Designing a minibinder against a SnoaL-like protein

The target is a SnoaL-like domain-containing protein from Pseudomonadota, with this sequence: MEHSEIWEQYVQSWKAETAEEKRALFKQCMTEDTVYTDPLTQTKGWDALIQYMLEFHQQIDGGHFVTTYFLSHHNKSMAKWNMCNRNGDVLGEGVSFGEYDHNGKLKAETGFFELPDQEG

The starting design is a minibinder of 90 residues: MSFSIFYKREYRLRFKAEDGTEVVARAYVNKKGDILLWVYYDGNVFLFIALIEGKYDSEEEIREAVEEVLKERLGKPFKLIEMKLLKERR

The site combines nonpolar target residues, including Leu40, Ile60, Leu91, Phe113, Leu115 and Pro116, with polar and acidic ones such as Gln59, Asp89 and Glu93. Much of it lies in loops, and the binder meets it with several strands and an N-terminal loop.

All structures and outcomes here are computed rather than measured, with changes in binding inferred from how a model rates each predicted interface. Every variant is built from and compared with the best design so far, called the incumbent.

Problem: What happens with leucine in place of Arg12, on the binder's first strand, and threonine in place of Ile49, on its fourth?

Solution: The variant is a far poorer predicted binder. Arg12 only grazes target Gly120, whereas Ile49 rests against target Gln59 and Ile60 and hydrogen-bonds to Gln59 through its backbone. With both replaced, the binder cannot be placed reliably. A smaller, more polar residue at position 49 is the likelier cause, though the pair leaves this open.

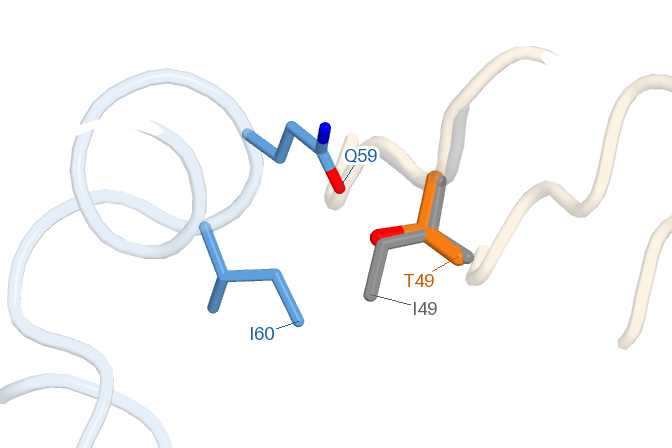
Threonine in place of Ile49, laid onto the earlier design's pose, with the old side chain gray, the new one orange, and target Gln59 and Ile60 blue. Only one of the repeated predictions is pictured each time, with dashes for its possible hydrogen bonds; the discussion ignores those that don't recur across predictions.

Problem: How does the binder fare with phenylalanine in place of Tyr40, on the third strand?

Solution: It outperforms the starting design in silico and becomes the incumbent. Either ring lies against target Pro116, so the tyrosine hydroxyl appears dispensable, and a purely nonpolar ring may suit the proline better. Elsewhere, binder Asn44 gains contact with target Gln118, while binder Met1 loses touch with target Val95.

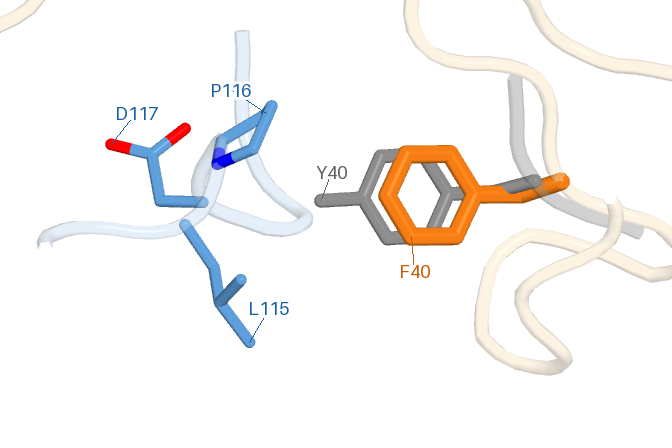
Phenylalanine in place of Tyr40, beside target Leu115, Pro116 and Asp117.

Problem: What is the effect of leucine in place of Trp38, also on the third strand?

Solution: The replacement is predicted to be severely damaging. The broad tryptophan ring spans target Leu40, Phe113, Leu115 and Pro116, and without it the model finds no convincing arrangement of the complex. Leucine is hydrophobic too, but is probably too small to cover this patch.

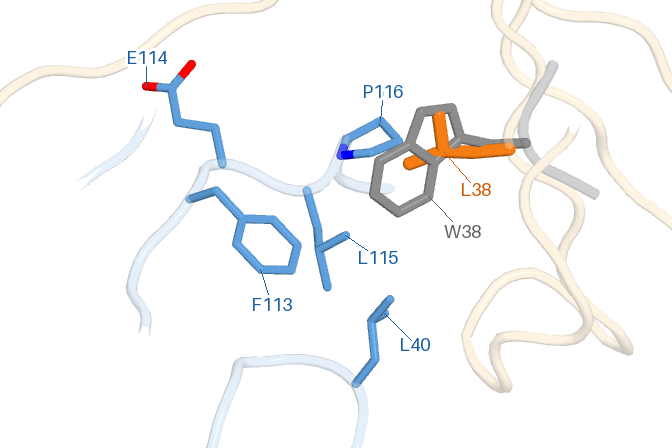
Leucine in place of Trp38, with target Leu40, Phe113, Leu115 and Pro116.

Problem: What about lysine in place of Phe3, in the binder's N-terminal loop?

Solution: This is computed to be highly unfavorable. In the incumbent, Phe3 lies over target Gly94 and Val95, while with lysine the binder's position becomes uncertain. A flat ring can settle against the backbone that a glycine leaves exposed, which a flexible, charged chain may do poorly.

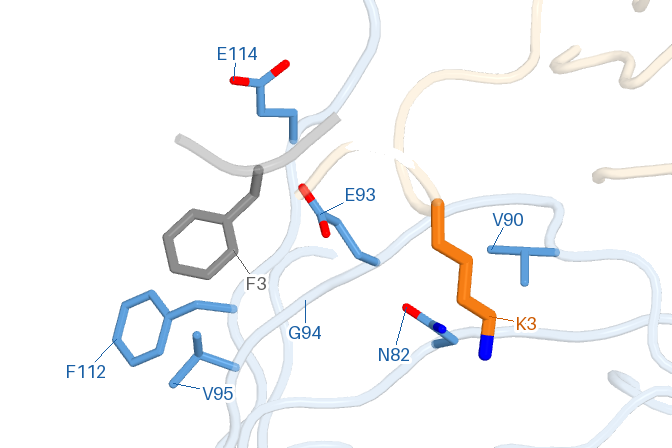
Lysine in place of Phe3, overlaid on the earlier pose near target Glu93, Gly94, Val95 and Glu114.

Problem: How does lysine in place of Leu36, on the third strand, change the prediction?

Solution: It is expected to hurt a great deal. Leu36 only brushes target Ile60, Met83 and Leu91, yet the variant has no dependable bound structure. Those neighbors are all nonpolar, so the cost plausibly comes from burying a charge among them. Even a light contact can restrict the chemistry a position accepts.

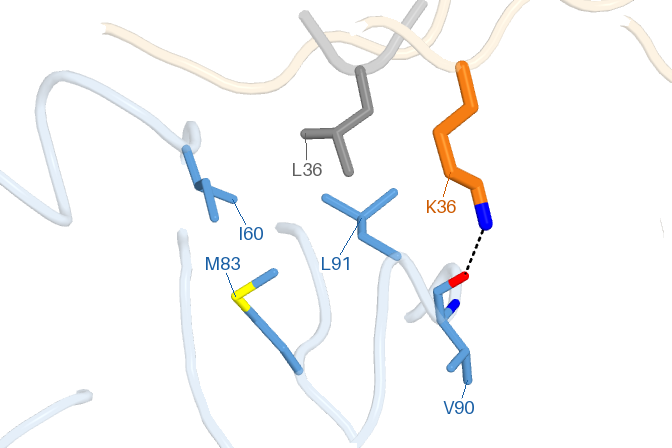
Lysine in place of Leu36, among target Ile60, Met83, Val90 and Leu91.

Problem: What follows from methionine in place of Phe46, on the fourth strand?

Solution: The variant underperforms in silico. Methionine touches target Leu40 just as phenylalanine does, but binder Trp38 loses its own contact with that leucine. Hydrogen bonds also disappear between the backbone of binder Ile49 and target Gln59, and between binder Arg73 and the backbone of target Gln58. The rigid ring may help keep the surrounding interface aligned.

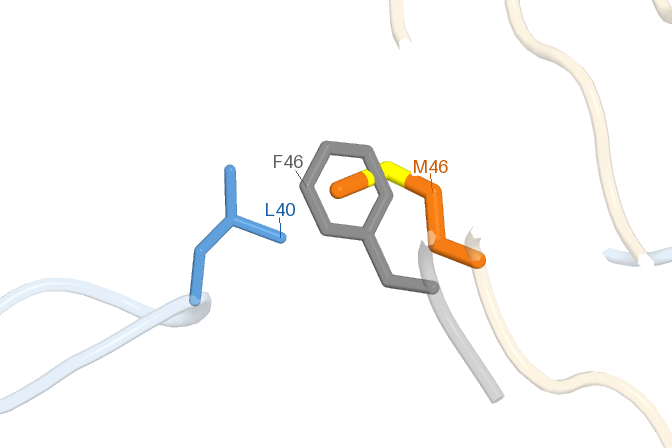
Methionine in place of Phe46, next to target Leu40.

Problem: How does the design respond to lysine in place of Leu51, further along the fourth strand?

Solution: It becomes a much poorer predicted binder. Leu51 sits against target Ile60 and Leu91 and shares a backbone hydrogen bond with target Gln59. No trustworthy placement emerges for the lysine variant, perhaps because its charged tip would have to shed water beside these hydrophobic residues.

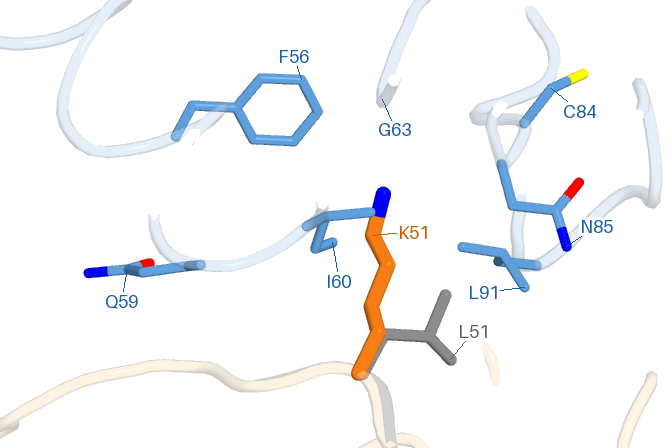
Lysine in place of Leu51, superimposed on the earlier pose with target Gln59, Ile60, Asn85 and Leu91.

Problem: What does threonine in place of Phe3 do in the N-terminal loop?

Solution: The computed effect is strongly unfavorable. The ring that covers target Gly94 and Val95 is gone, and the model is unsure where the binder belongs. Since threonine is neutral, the earlier lysine result probably reflects the loss of the ring as well as any effect of charge.

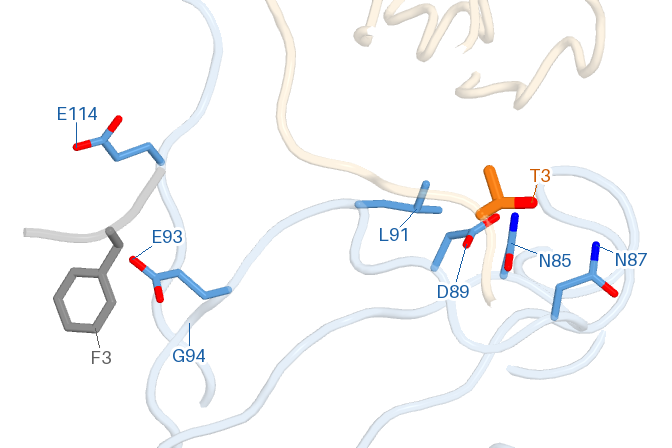
Threonine in place of Phe3, set onto the earlier pose near target Leu91, Glu93, Gly94 and Glu114.

Problem: What comes of lysine in place of Arg26, on the second strand, together with arginine in place of Lys84, on the fifth?

Solution: The pair is predicted to be very damaging. Both charges are preserved, yet the complex can no longer be modelled with confidence. Arg26 leans on target Pro116 and hydrogen-bonds to the backbone of target Asp117, while Lys84 has no consistent partner on the target. Suspicion falls on losing the flat guanidinium group at position 26, although neither replacement is tested alone.

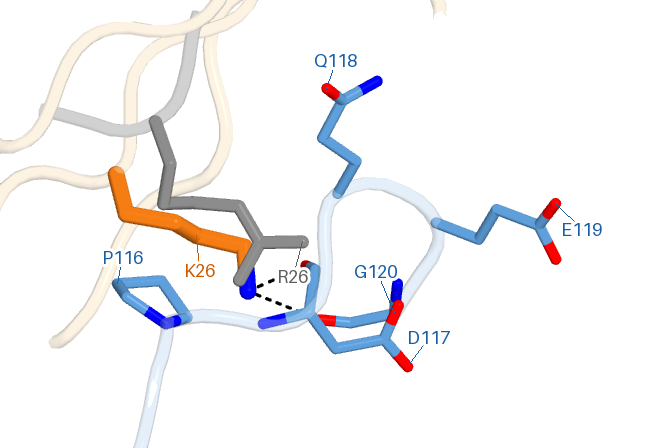
Lysine in place of Arg26, alongside the target stretch from Pro116 to Gly120.

Problem: Where does valine in place of Ile49, on the fourth strand, leave the design?

Solution: It underperforms the incumbent in silico by a wide margin. Ile49 contacts target Ile60 and makes a backbone hydrogen bond to target Gln59. Valine is only one carbon smaller, yet it leaves the binding arrangement unresolved. This suggests that the full reach of isoleucine matters, which also fits the earlier variant containing threonine.

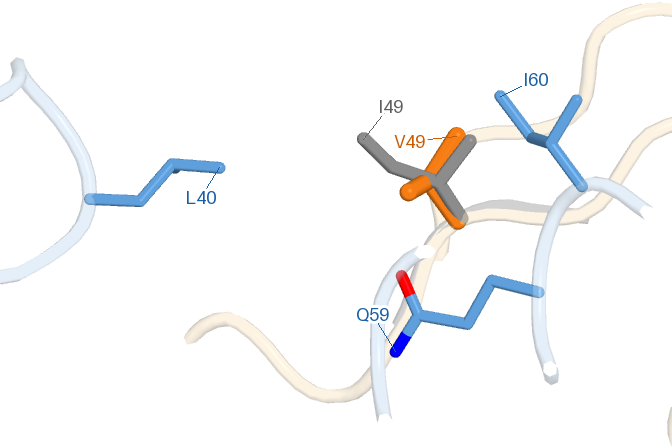
Valine in place of Ile49, laid over the earlier pose beside target Leu40, Gln59 and Ile60.

Problem: What is the result of glutamine in place of Phe40, on the third strand?

Solution: Glutamine is expected to hurt badly. Phe40 rests on target Pro116, and the variant gives no reliable picture of the complex. Tyrosine and phenylalanine both make this contact, so the important feature seems to be an aromatic face against the proline ring.

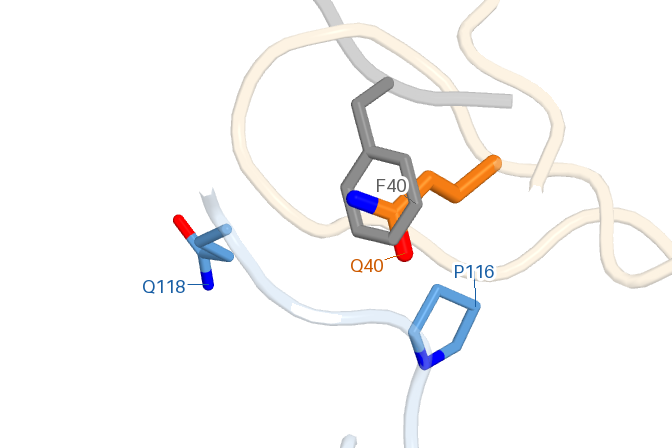
Glutamine in place of Phe40, with target Pro116 and Gln118.

Problem: How do valine in place of Phe3, in the N-terminal loop, and methionine in place of Leu51, on the fourth strand, fare together?

Solution: They yield a poorer predicted binder. In the incumbent, Phe3 meets target Gly94 and Val95, and Leu51 meets target Ile60 and Leu91. Both new residues are nonpolar, but their contacts are too uncertain to read. The outcome agrees with the other replacements of Phe3, though methionine's share is unknown.

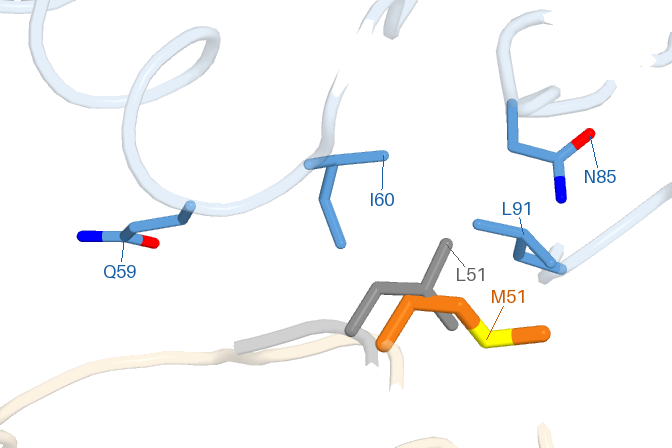
Methionine in place of Leu51, near target Gln59, Ile60, Asn85 and Leu91.

Problem: What if leucine in place of Trp38 is combined with histidine in place of Ile49, on the third and fourth strands?

Solution: The combination is computed to be very unfavorable. It removes both the ring that bridges target Leu40, Phe113, Leu115 and Pro116 and the aliphatic partner of target Ile60, leaving no credible fit. Leucine at position 38 already does great harm alone, so all that can be said of histidine is that it fails to compensate.

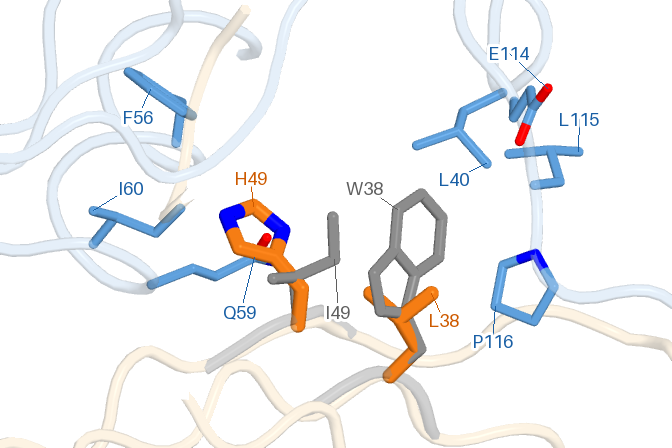
Leucine in place of Trp38 and histidine in place of Ile49, overlaid on the earlier pose with target Leu40, Gln59, Ile60, Leu115 and Pro116.

Problem: What happens with isoleucine in place of Phe6, in the N-terminal loop?

Solution: It is predicted to be tolerated, doing about as well as the incumbent, which keeps Phe6. Phenylalanine touches target Val90, Gly92 and Glu93, whereas isoleucine touches target Val90 and Leu91. Both form a backbone hydrogen bond with Leu91, and that shared anchor may explain why either nonpolar shape serves.

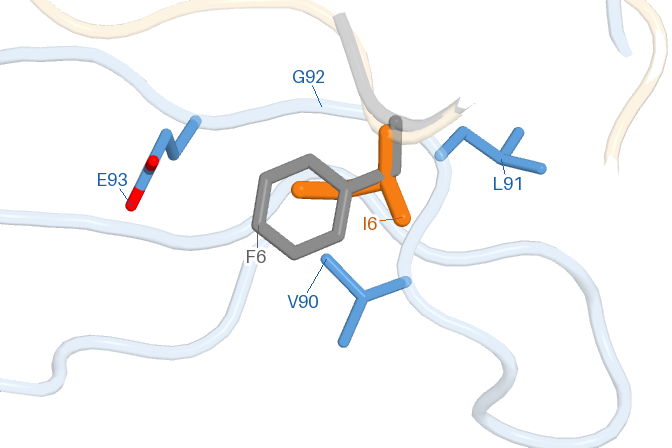
Isoleucine in place of Phe6, along target Val90, Leu91, Gly92 and Glu93.

Problem: What is the effect of tyrosine in place of Arg26, on the second strand?

Solution: The variant is a better predicted binder and takes over as the incumbent. Tyrosine preserves the contact with target Pro116 and the hydrogen bond to the backbone of target Asp117, and adds packing against target Gln118. Elsewhere, binder Ile49 regains its packing with target Gln59, while binder Arg73 loses its bond to the backbone of target Gln58. Position 26 seems to reward a flat group that can donate a hydrogen bond, which arginine and tyrosine have and lysine lacks.

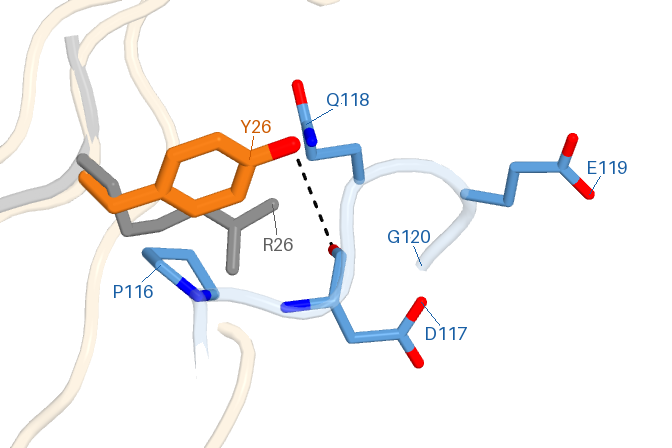
Tyrosine in place of Arg26, beside target Pro116, Asp117 and Gln118.

Problem: How does aspartate in place of Glu53, in a binder loop, affect the design?

Solution: The replacement is expected to hurt, and Glu53 stays. Glutamate makes only glancing contact with target Asn85 and Asn87, and the shorter aspartate has no persistent contact at all. So small a difference does not readily explain the result.

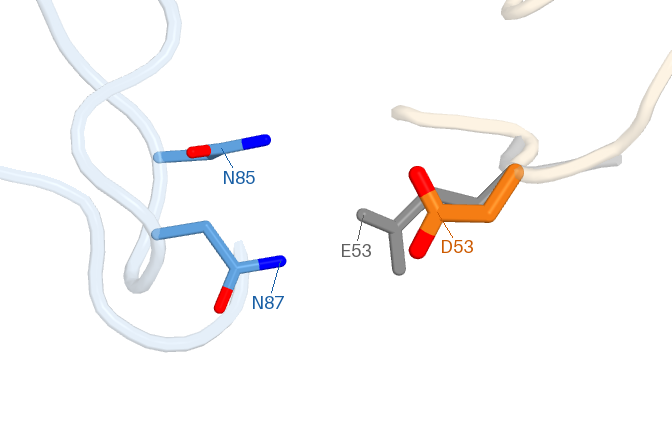
Aspartate in place of Glu53, with target Asn85 and Asn87.

Problem: What comes of lysine in place of Ile5, in the N-terminal loop, together with alanine in place of Leu51, on the fourth strand?

Solution: The pair is predicted to be highly advantageous, and both replacements enter the incumbent. Ile5 has no regular contact with the target, but lysine lies along target Glu93 and forms a salt bridge with it. Leu51 presses against target Leu91, whereas alanine only skims target Gln59, Ile60 and Leu91.

Binder Leu36 now packs against target Leu91, and binder Phe48 against target Gln59. Target Asp89 loses both a salt bridge with binder Lys32 and the nearby negative charge of binder Asp34, but comes close to that of binder Glu53. Alanine may let its neighbors settle closer without introducing the charge that lysine brings to position 51. The credit cannot be divided, however, because neither replacement appears alone.

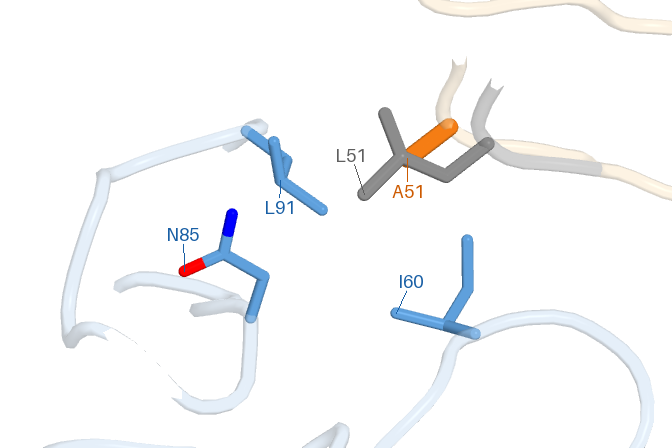
Alanine in place of Leu51, near target Ile60, Asn85 and Leu91.

Problem: What does glycine in place of Asn44 do on the fourth strand?

Solution: The change is computed to be about neutral, and the incumbent retains Asn44. Both residues make only faint contact with target Gln118, which suggests that the side chain contributes little here.

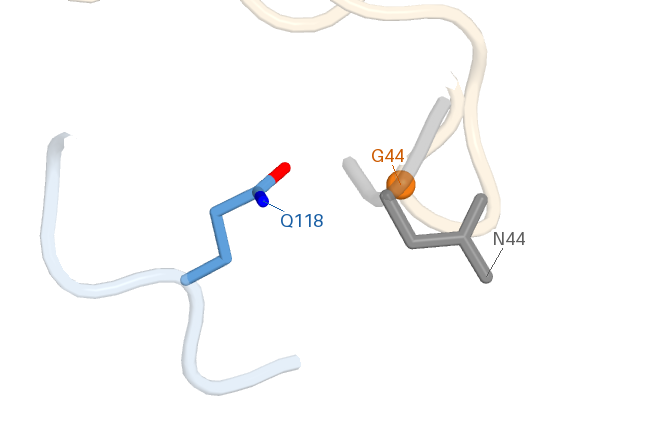
Glycine in place of Asn44, next to target Gln118.

The best design overall has lysine in place of Ile5, tyrosine in place of Arg26, phenylalanine in place of Tyr40 and alanine in place of Leu51. It is a far better predicted binder than the starting design, and its interface is modelled with confidence.

Its sequence is: MSFSKFYKREYRLRFKAEDGTEVVAYAYVNKKGDILLWVFYDGNVFLFIAAIEGKYDSEEEIREAVEEVLKERLGKPFKLIEMKLLKERR

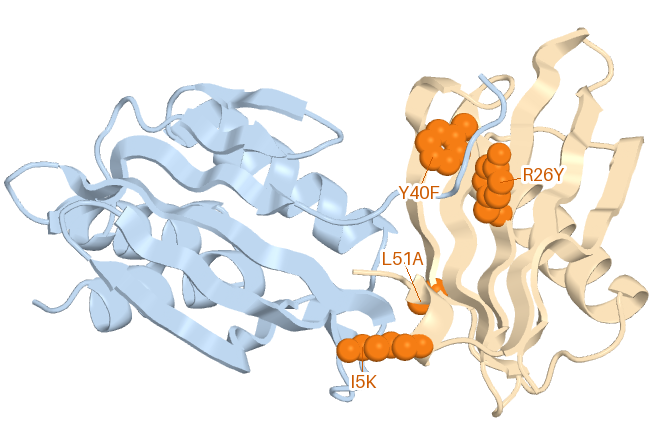
The whole final complex, with the target pale blue, the binder pale orange, and the side chains that differ from the start as orange spheres.

Against this target, the predictions favor aromatic side chains around the loop that carries Pro116. Binder Tyr26, Tyr28, Trp38 and Phe40 all meet that proline, with Trp38 also reaching target Leu40, Phe113 and Leu115, and binder Phe46 joining it at Leu40. They also favor isoleucine at binder position 49 against target Gln59 and Ile60, leucine at 36 against target Leu91, and phenylalanine at 3, which ends up beside target Glu114. Lysine at binder position 5, paired with target Glu93, is favored in combination with a small alanine at 51.

Within the binder, position 6 accepts isoleucine and position 44 accepts glycine with little predicted change. The predictions argue against lysine at 36 or 51, against shortening Ile49 or Glu53, and against giving up the aromatic ring at 3, 38, 40 or 46.